This site on a DUF3558 domain-containing protein from Nocardia poses a mixed chemical problem. Aromatic rings and aliphatic loop residues lie among charged side chains, so a binder must cover nonpolar surface while giving nearby polar groups suitable partners. Every structure and effect described here is computed, and none rests on a binding measurement.

Target sequence: MGQRAKVGAATVLAGALLAGSGCDATTSGSAAPATTADAAAATEALWDPCTQISDDVLRQVRVDPATRDNTISGVANVEGWKLCSWHNKASRWDYTLGVWSTTYTVEELRKDANNVEFKDVSVTGRSGVQFRKAHDSHDSVCYLGFPFSNGTIEISVFNSAASDLGQDPCRTASAAADVLVAQLPK

Starting nanobody: QVQLQESGGGLVQAGGSLRLSCTYSGQLFINYLLGWFRQAPGKERETVATIALRGGSPQYADAVKGRFTISRDNAKDTVYLEMNSLKPEDTAVYYCASFDVHAVTESEYNWGQGTQVTVSS

Predicted starting complex, target first:
């Protein structure tokens, strides 16, 4: 139970921005909105997987384009993230494919204790990482992460608990990535 | 490990208001959301509202839209649920939970202990 007296400190890490002699970092007296606005702008600038992957590519990676969902746990516009997800079929699906765009770097993602078992990977010549989640005791989900100019693109596969396929989600994710990496920003 | 504590539940007349608080402690992760959930007697637990710790537009269950507001005060490590125009069918144990953006099932969430809200006619 911690109450913090961090009054006004919210602006301090505007350091996510360029430190030029201009901007925001120094003088905005009620400047918390400027730091918030800069983070919102960085999120807005992220490559959007929901608009940038064609239906033909989606079918190649064996998902149904009609199952598209662009929310994160029902929440739209989460700071630092854009997600698009699809199921492999409209009903009684076996897995969900997610394509994520985030302002966080791979190194920042490594600092989250929930992200574990990082391995270096190369998919069709593109360098990235594979990782799992600490709470995933049934190995139901796998993540691939590929650095790009604005942060990281992730490709995830989550196997439905109701599916009998028994497929390794990392194998499914790698197969999807073999097609998707040509579409991803650099 | 994140720990959550709910408070502010109680007995209120229909049409009344309550404000629930969920105070969290432990290491903050860059990827976390928090939500309010409720479980009425004999029913499954259901989502009430979800908010990101940073940015985002809150999401609400249809049954509470326009009546409930989720908000956060990050300086106090607290998420609130303001409940207005309460109805007897809002009677439930209300739970706070935290989960990262990658979470896909409720077994991955960190749950609070719950607080009882009872709305009388």
């Amino acid at each position: 139970m911690g109450q913090r007296a961090k009054v006004g400190a919210a602006t301090v890490l505007a350091g996510a921005l360029l430190a030029g002699s201009g901007c925001d970092a120094t003088t905005s007296g009620s400047a918390a909105p400027a730091t918030t606005a800069d983070a919102a702008a960085a999120t807005e600038a992220l490559w959007d997987p929901c608009t940038q992957i064609s239906d033909d590519v989606l079918r190649q990676v064996r998902v149904d384009p009609a199952t598209r969902d662009n929310t994160i746990s029902g929440v739209a516009n989460v700071e630092g993230w854009k997600l698009c997800s699809w199921h492999n079929k409209a009903s009684r699906w076996d897995y969900t494919l997610g394509v994520w765009s985030t302002t966080y770097t791979v190194e920042e993602l490594r600092k989250d204790a929930n992200n574990v078992e990082f391995k270096d990977v190369s998919v069709t010549g593109r360098s990235g990482v594979q990782f799992r989640k600490a709470h995933d005791s049934h190995d139901s989900v796998c993540y691939l992460g590929f650095p790009f100019s604005n942060g990281t693109i992730e490709i995830s596969v989550f196997n439905s608990a109701a599916s009998d396929l028994g497929q390794d989600p990392c194998r499914t994710a790698s197969a999807a990535a073999d097609v998707l990496v040509a579409q991803l920003p650099k | 490990q994140v720990q959550l504590q709910e408070s502010g539940g109680g007995l209120v007349q229909a049409g009344g208001s309550l404000r629930l608080s969920c105070t969290y402690s432990g290491q903050l992760f860059i990827n976390y959301l928090l939500g309010w959930f409720r479980q009425a007697p004999g029913k499954e637990r259901e989502t009430v509202a979800t908010i990101a710790l940073r940015g985002g537009s809150p999401q609400y269950a249809d049954a509470v839209k326009g009546r409930f507001t989720i908000s956060r005060d990050n300086a106090k490590d607290t998420v609130y649920l303001e409940m207005n125009s309460l109805k007897p069918e809002d009677t439930a144990v209300y739970y706070c939970a935290s989960f990262d953006v990658h979470a896909v099932t409720e077994s991955e969430y960190n749950w609070g202990q719950g607080t009882q809200v009872t709305v009388s006619s």

Numbering is sequential along each chain, not by an antibody scheme. Initially, CDR1 hydrogen-bonds to target D112 and N114, CDR2 follows the target loop from G74 to E79, and CDR3 reaches the target aromatics W81, W100 and Y143. This design begins as the current lead.

## Candidate 1: G56->S + H102->K

In CDR2, G56 makes a backbone hydrogen bond with target N77. In CDR3, H102 lies against target W100, F131 and Y143 and hydrogen-bonds to K133 and E154. The pair is predicted to weaken binding. K102 forms a salt bridge with target E154 and S56 bonds to target T36, but the nanobody shifts and loses CDR2's original backbone pairing, which may outweigh those gains.

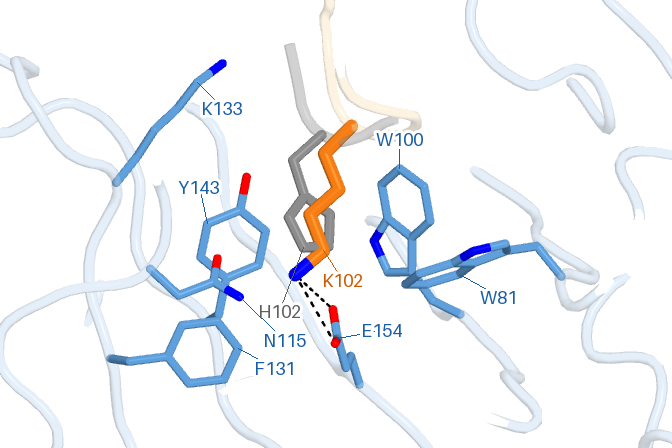
H102->K near target W100, Y143 and E154, with the old side chain gray, the new one orange and target residues blue. Each close-up shows one of several predicted models, with close polar atoms joined by dashes; the description keeps to bonds found in a majority of the models.

## Candidate 2: A52->I + D100->T

A52 touches target V78, while D100 engages target N114 and K133. Binding is predicted to diminish sharply, and no reliable pose emerges. Crowding at 52 or losing the salt bridge to target K133 could be responsible.

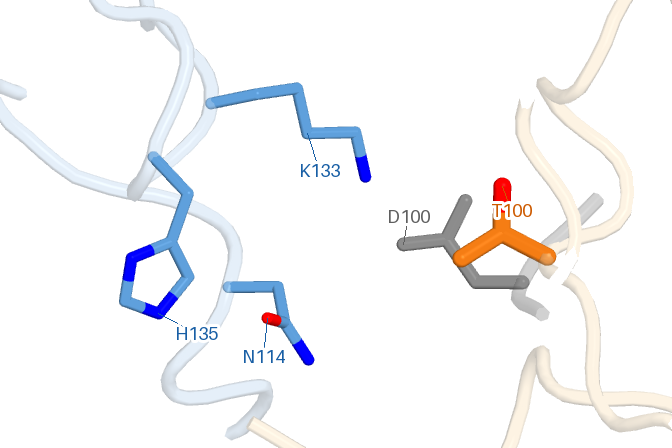
D100->T beside target N114, K133 and H135.

## Candidate 3: N31->D + T50->I + R54->K

N31 in CDR1 contacts target W81 and D112; T50 and R54 meet target V75 and E79, respectively. Predicted binding is essentially unchanged, so the current lead stays. D31 gains a salt bridge to target K133 but sits near acidic D112, and the shifted pose loses CDR2 backbone bonds. Gains and costs plausibly cancel.

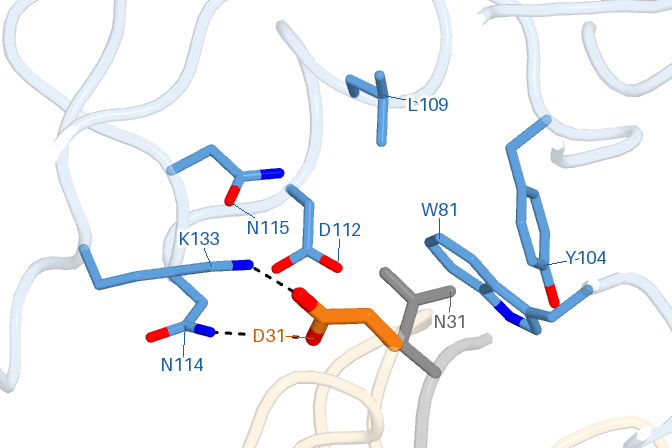
N31->D among target W81, D112 and K133.

## Candidate 4: R54->L + H102->A

R54 pairs its backbone with target E79, and H102 occupies the target's aromatic patch. These mutations are predicted to destabilize the complex severely, leaving its geometry uncertain. Alanine cannot reproduce histidine's packing or side-chain hydrogen bonds, a likely cost that is not tested alone.

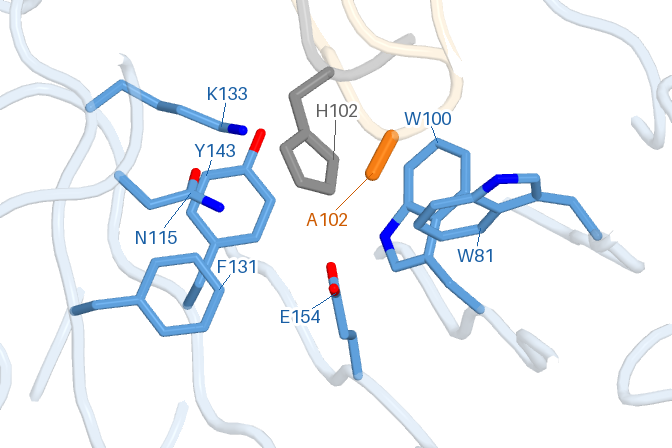
H102->A amid target W100, K133, Y143 and E154.

## Candidate 5: R54->H + G55->S

R54 rests on target E79, while G55 grazes target N77 and E79. The change is predicted to diminish binding. S55 bonds to target T36 and E79, but H54 makes little contact. The shifted CDR2 loses backbone bonds to target A76 and N77, apparently a poor exchange.

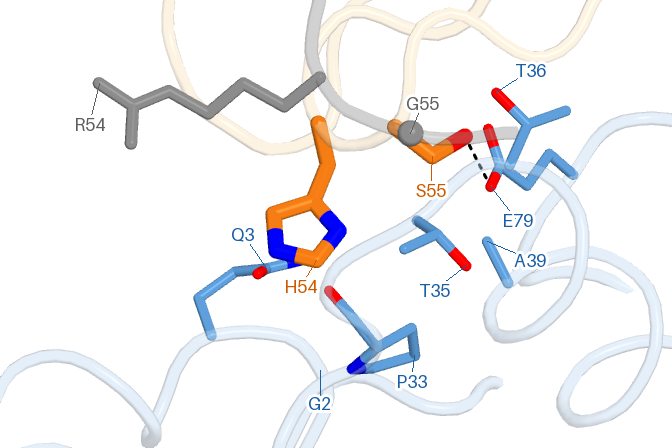
R54->H + G55->S near target P33, T36 and E79, with the old binder overlaid on the new pose.

## Candidate 6: I51->L + R54->N + D100->G + V101->D

I51 brushes target V75, R54 and D100 engage target E79 and K133, and V101 nestles against target I72, W81 and W100. The set is predicted to weaken binding greatly. No dependable pose results, though placing a carboxylate against nonpolar residues while removing a salt bridge is probably costly.

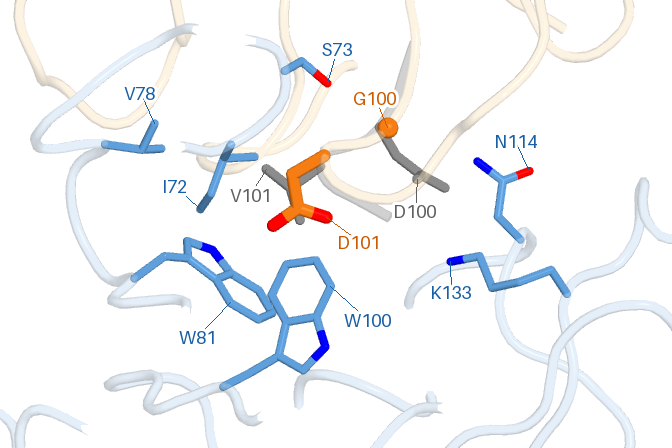
D100->G + V101->D overlaid on the earlier pose, near target W81, W100 and K133.

## Candidate 7: A52->H + S57->F + F99->M + T105->S

A52 meets target V78, S57 pairs with the target A76 backbone, F99 skims target S73, and T105 has no consistent partner. A large destabilization of the complex is predicted. F57 reaches target helix residues T36 and A40 in a shifted pose, but H52 loses the packing on target V78, suggesting that histidine is too bulky there.

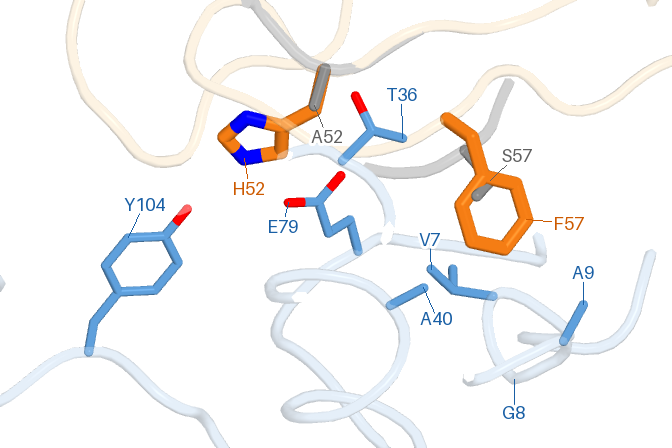
A52->H + S57->F near target T36, A40 and E79, with the old binder overlaid on the new pose.

## Candidate 8: G56->T + S57->V + F99->Y + A103->I

G56 and S57 pair with the target backbone at N77 and A76; F99 and A103 lightly touch target S73. Together the mutations are predicted to weaken binding. The pose moves, V57 meets the target helix and E79, and Y99 bonds to target S73. These contacts may not repay the lost backbone pairing, and I103 finds no steady partner.

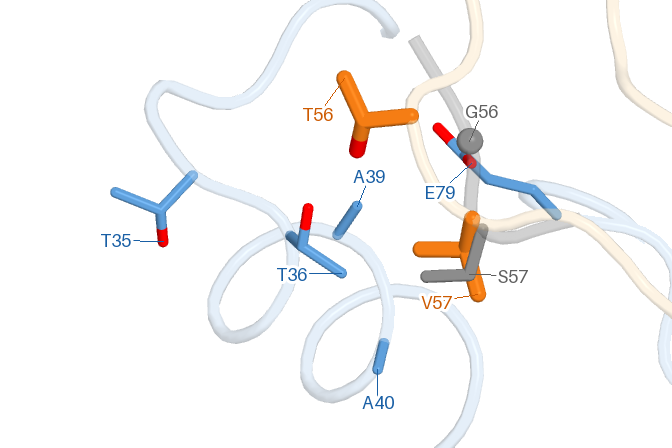
G56->T + S57->V near target T36, A39 and E79, with the old binder overlaid on the new pose.

## Candidate 9: G56->R + S57->I + F99->W

Again, G56 and S57 start on the target loop backbone, with F99 near target S73. This combination is predicted to strengthen binding and becomes the current lead. In a shifted pose, R56 hydrogen-bonds to the backbone of target P33 and A34, while I57 covers target T36, A39 and A40. Both also bond through their backbones to target E79. Arginine's reach and isoleucine's fit against small helix residues plausibly make the shift worthwhile, though neither is tested alone.

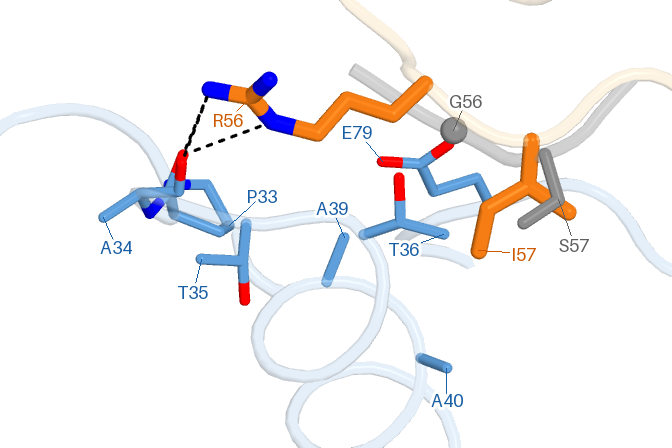
G56->R + S57->I near target P33, A34, T36 and E79, with the old binder overlaid on the new pose.

## Candidate 10: Y32->I + I57->L

Y32 hydrogen-bonds to target N114, and I57 covers the target helix. The pair is predicted to destabilize the complex. I32 cannot keep that bond, and L57 loses target T36, A39 and the backbone bond to E79, suggesting that side-chain branching matters.

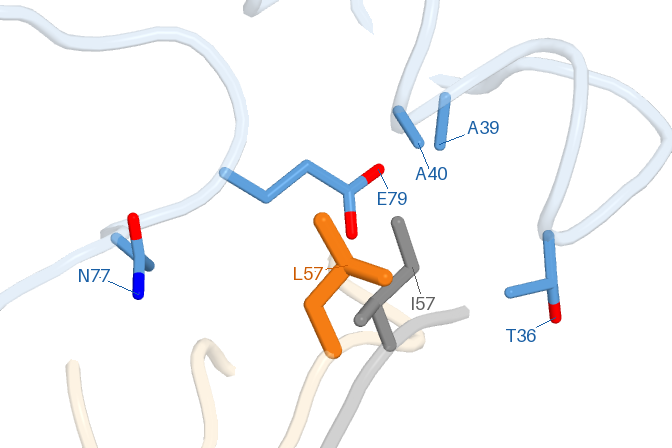
I57->L beside target T36, A39, A40 and E79.

## Candidate 11: N31->H + G55->M

N31 bonds to target D112, while G55 scarcely reaches target E79. Binding is predicted to diminish. H31 keeps the bond and adds packing on target W81 and Y104, but R56 loses its hold on target P33 through T35. Replacing the neighboring glycine may distort CDR2.

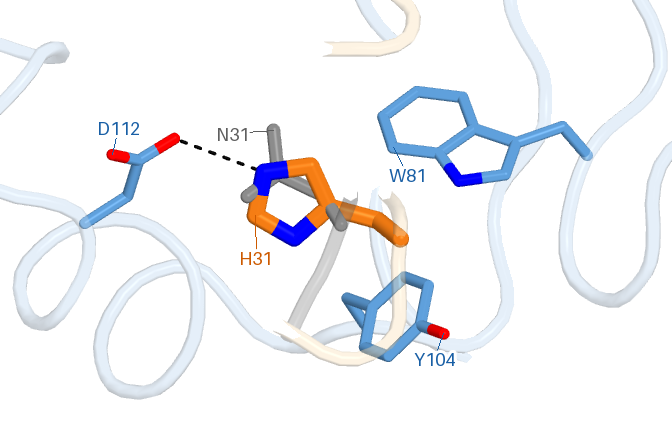
N31->H among target W81, Y104 and D112.

## Candidate 12: N31->T + V104->R

N31 bonds to target D112, and V104 in CDR3 rests on target F158. The mutations are predicted to boost binding, and both carry forward. T31 keeps the bond while packing against target W81 and Y104; R104 merely grazes target T96. Threonine's hydroxyl and methyl seem suited to this mixed surface, although its contribution is not isolated.

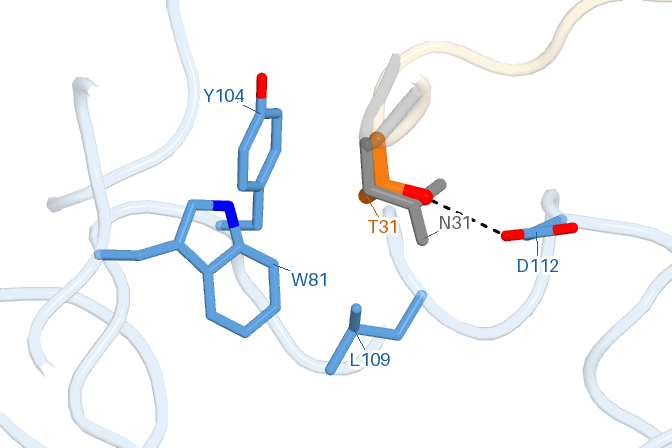
N31->T among target W81, Y104, L109 and D112.

## Candidate 13: T50->L + R54->N + R104->P + S107->D

T50, R54 and R104 only brush target V75, A32 and T96, respectively, and S107 has no stable contact. The set is predicted to stabilize the complex and becomes the current lead. L50 packs against target V75, P104 meets target F158, and framework T47 bonds to the target S73 backbone. Better nonpolar coverage probably outweighs lost hydrogen bonds from binder Y32 and Q59.

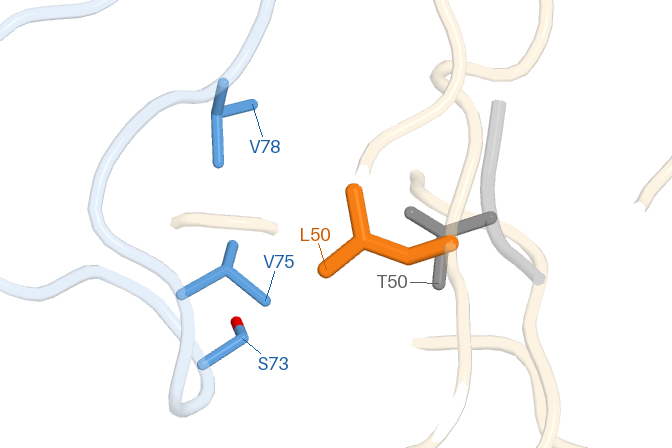
T50->L beside target S73, V75 and V78.

## Candidate 14: L50->F + G55->D + R56->S + I57->L

L50 touches target V75, G55 lies near target E79, and R56 and I57 grip the target between P33 and A40. Binding is predicted to weaken markedly. F50 adds contact with target V78, but S56 and L57 surrender much of that grip, the likeliest cause.

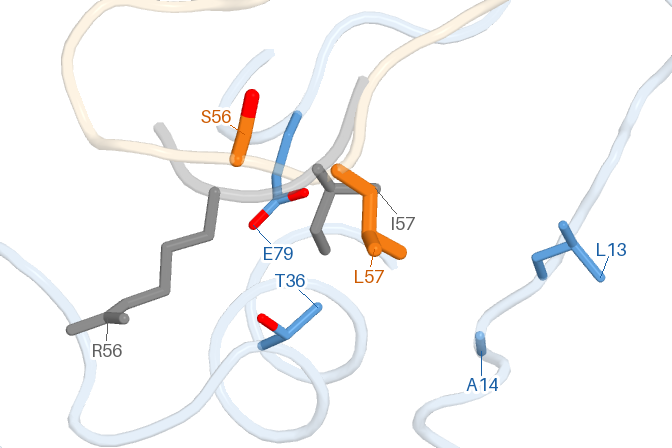
R56->S + I57->L near target T36 and E79, with the old binder overlaid on the new pose.

## Candidate 15: L33->N + I57->F

L33 in CDR1 leans on target V78, and I57 on the target helix. The pair is predicted to diminish binding greatly. Polar N33 makes only glancing contacts and F57 loses target T36 and A39, so two nonpolar patches appear to suffer together.

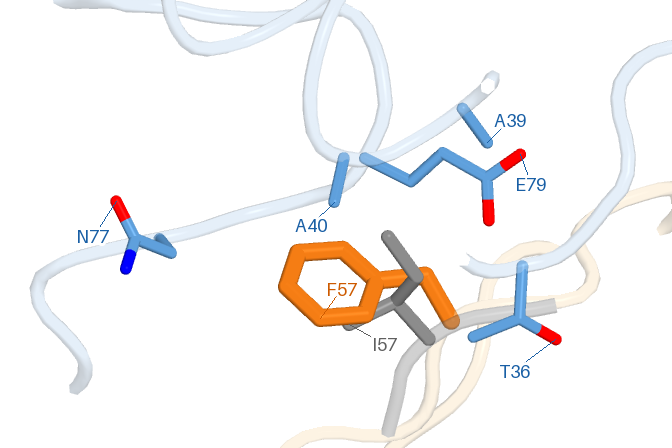
I57->F beside target T36, A39, A40 and E79.

## Candidate 16: T31->L + L33->S + R56->S + D100->S

T31 contacts target W81 and Y104, L33 meets target V78, R56 holds the target backbone, and D100 pairs with target K133. The mutations are predicted to destabilize the complex greatly, and no pose can be trusted. Removing contacts from all three CDRs at once may explain this.

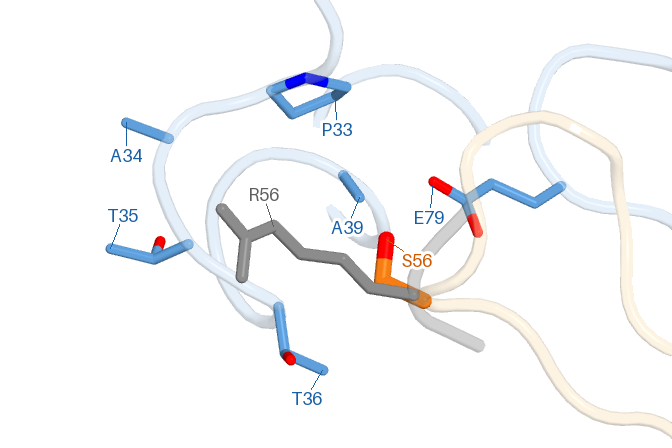
R56->S overlaid on the earlier pose, near target P33, A34, T35 and E79.

## Candidate 17: F29->A + I30->M + L33->R + T105->E

F29 covers target D112 through N114, I30 meets target Y104, E108 and D112, and L33 and T105 touch target V78 and F158. Much weaker binding is predicted. A29 retains only target D112, M30 trades some packing for target A31, and E105 leaves target F158. Reduced packing, plus charged R33 against target V78, probably accounts for the decline.

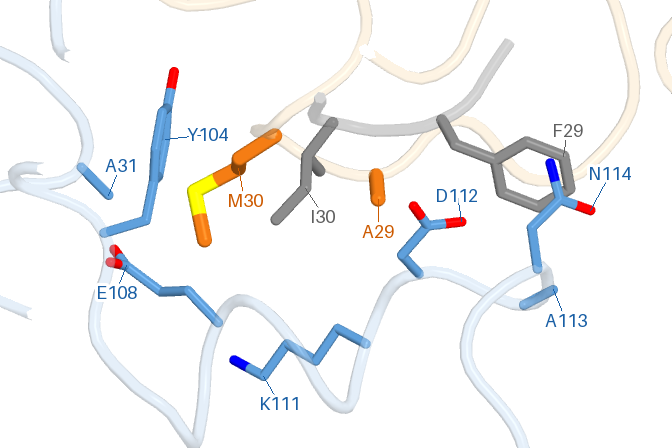
F29->A + I30->M near target Y104, E108, D112 and N114.

## What the predictions favor

Candidate 13 is the overall best, with a confidently modelled interface and much stronger predicted binding than the start. It carries N31->T + T50->L + R54->N + G56->R + S57->I + F99->W + V104->P + S107->D.

Final sequence: QVQLQESGGGLVQAGGSLRLSCTYSGQLFITYLLGWFRQAPGKERETVALIALNGRIPQYADAVKGRFTISRDNAKDTVYLEMNSLKPEDTAVYYCASWDVHAPTEDEYNWGQGTQVTVSS

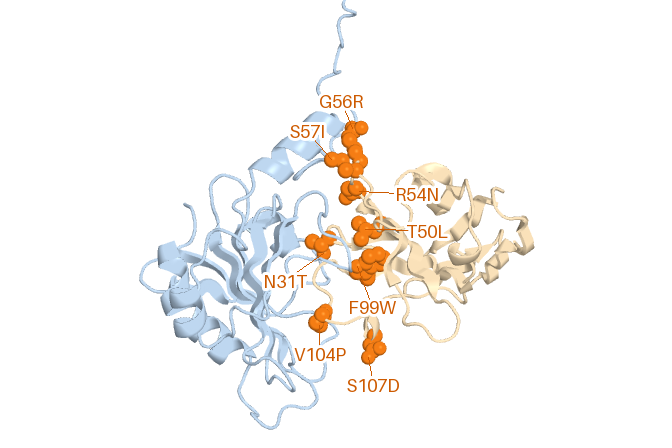
The final complex, with the target pale blue, the binder pale orange and side chains that differ from the start as orange spheres.

Because every candidate combines mutations, individual preferences remain inferences. In CDR2, the predictions favor a long hydrogen-bond donor, arginine, at 56, isoleucine at 57 against the target helix, and leucine at 50 over target V75. In CDR1, they favor nonpolar side chains at 29, 30 and 33, with compact threonine at 31 beside target W81 and Y104.

In CDR3, they favor an acid at 100 for target K133, valine at 101 for target W81, histidine at 102 for both packing and hydrogen bonds, and proline at 104 against target F158. They argue against enlarging binder A52 or G55, shortening R56, replacing I57 with leucine or phenylalanine, and placing polar or charged side chains at 33 or 101.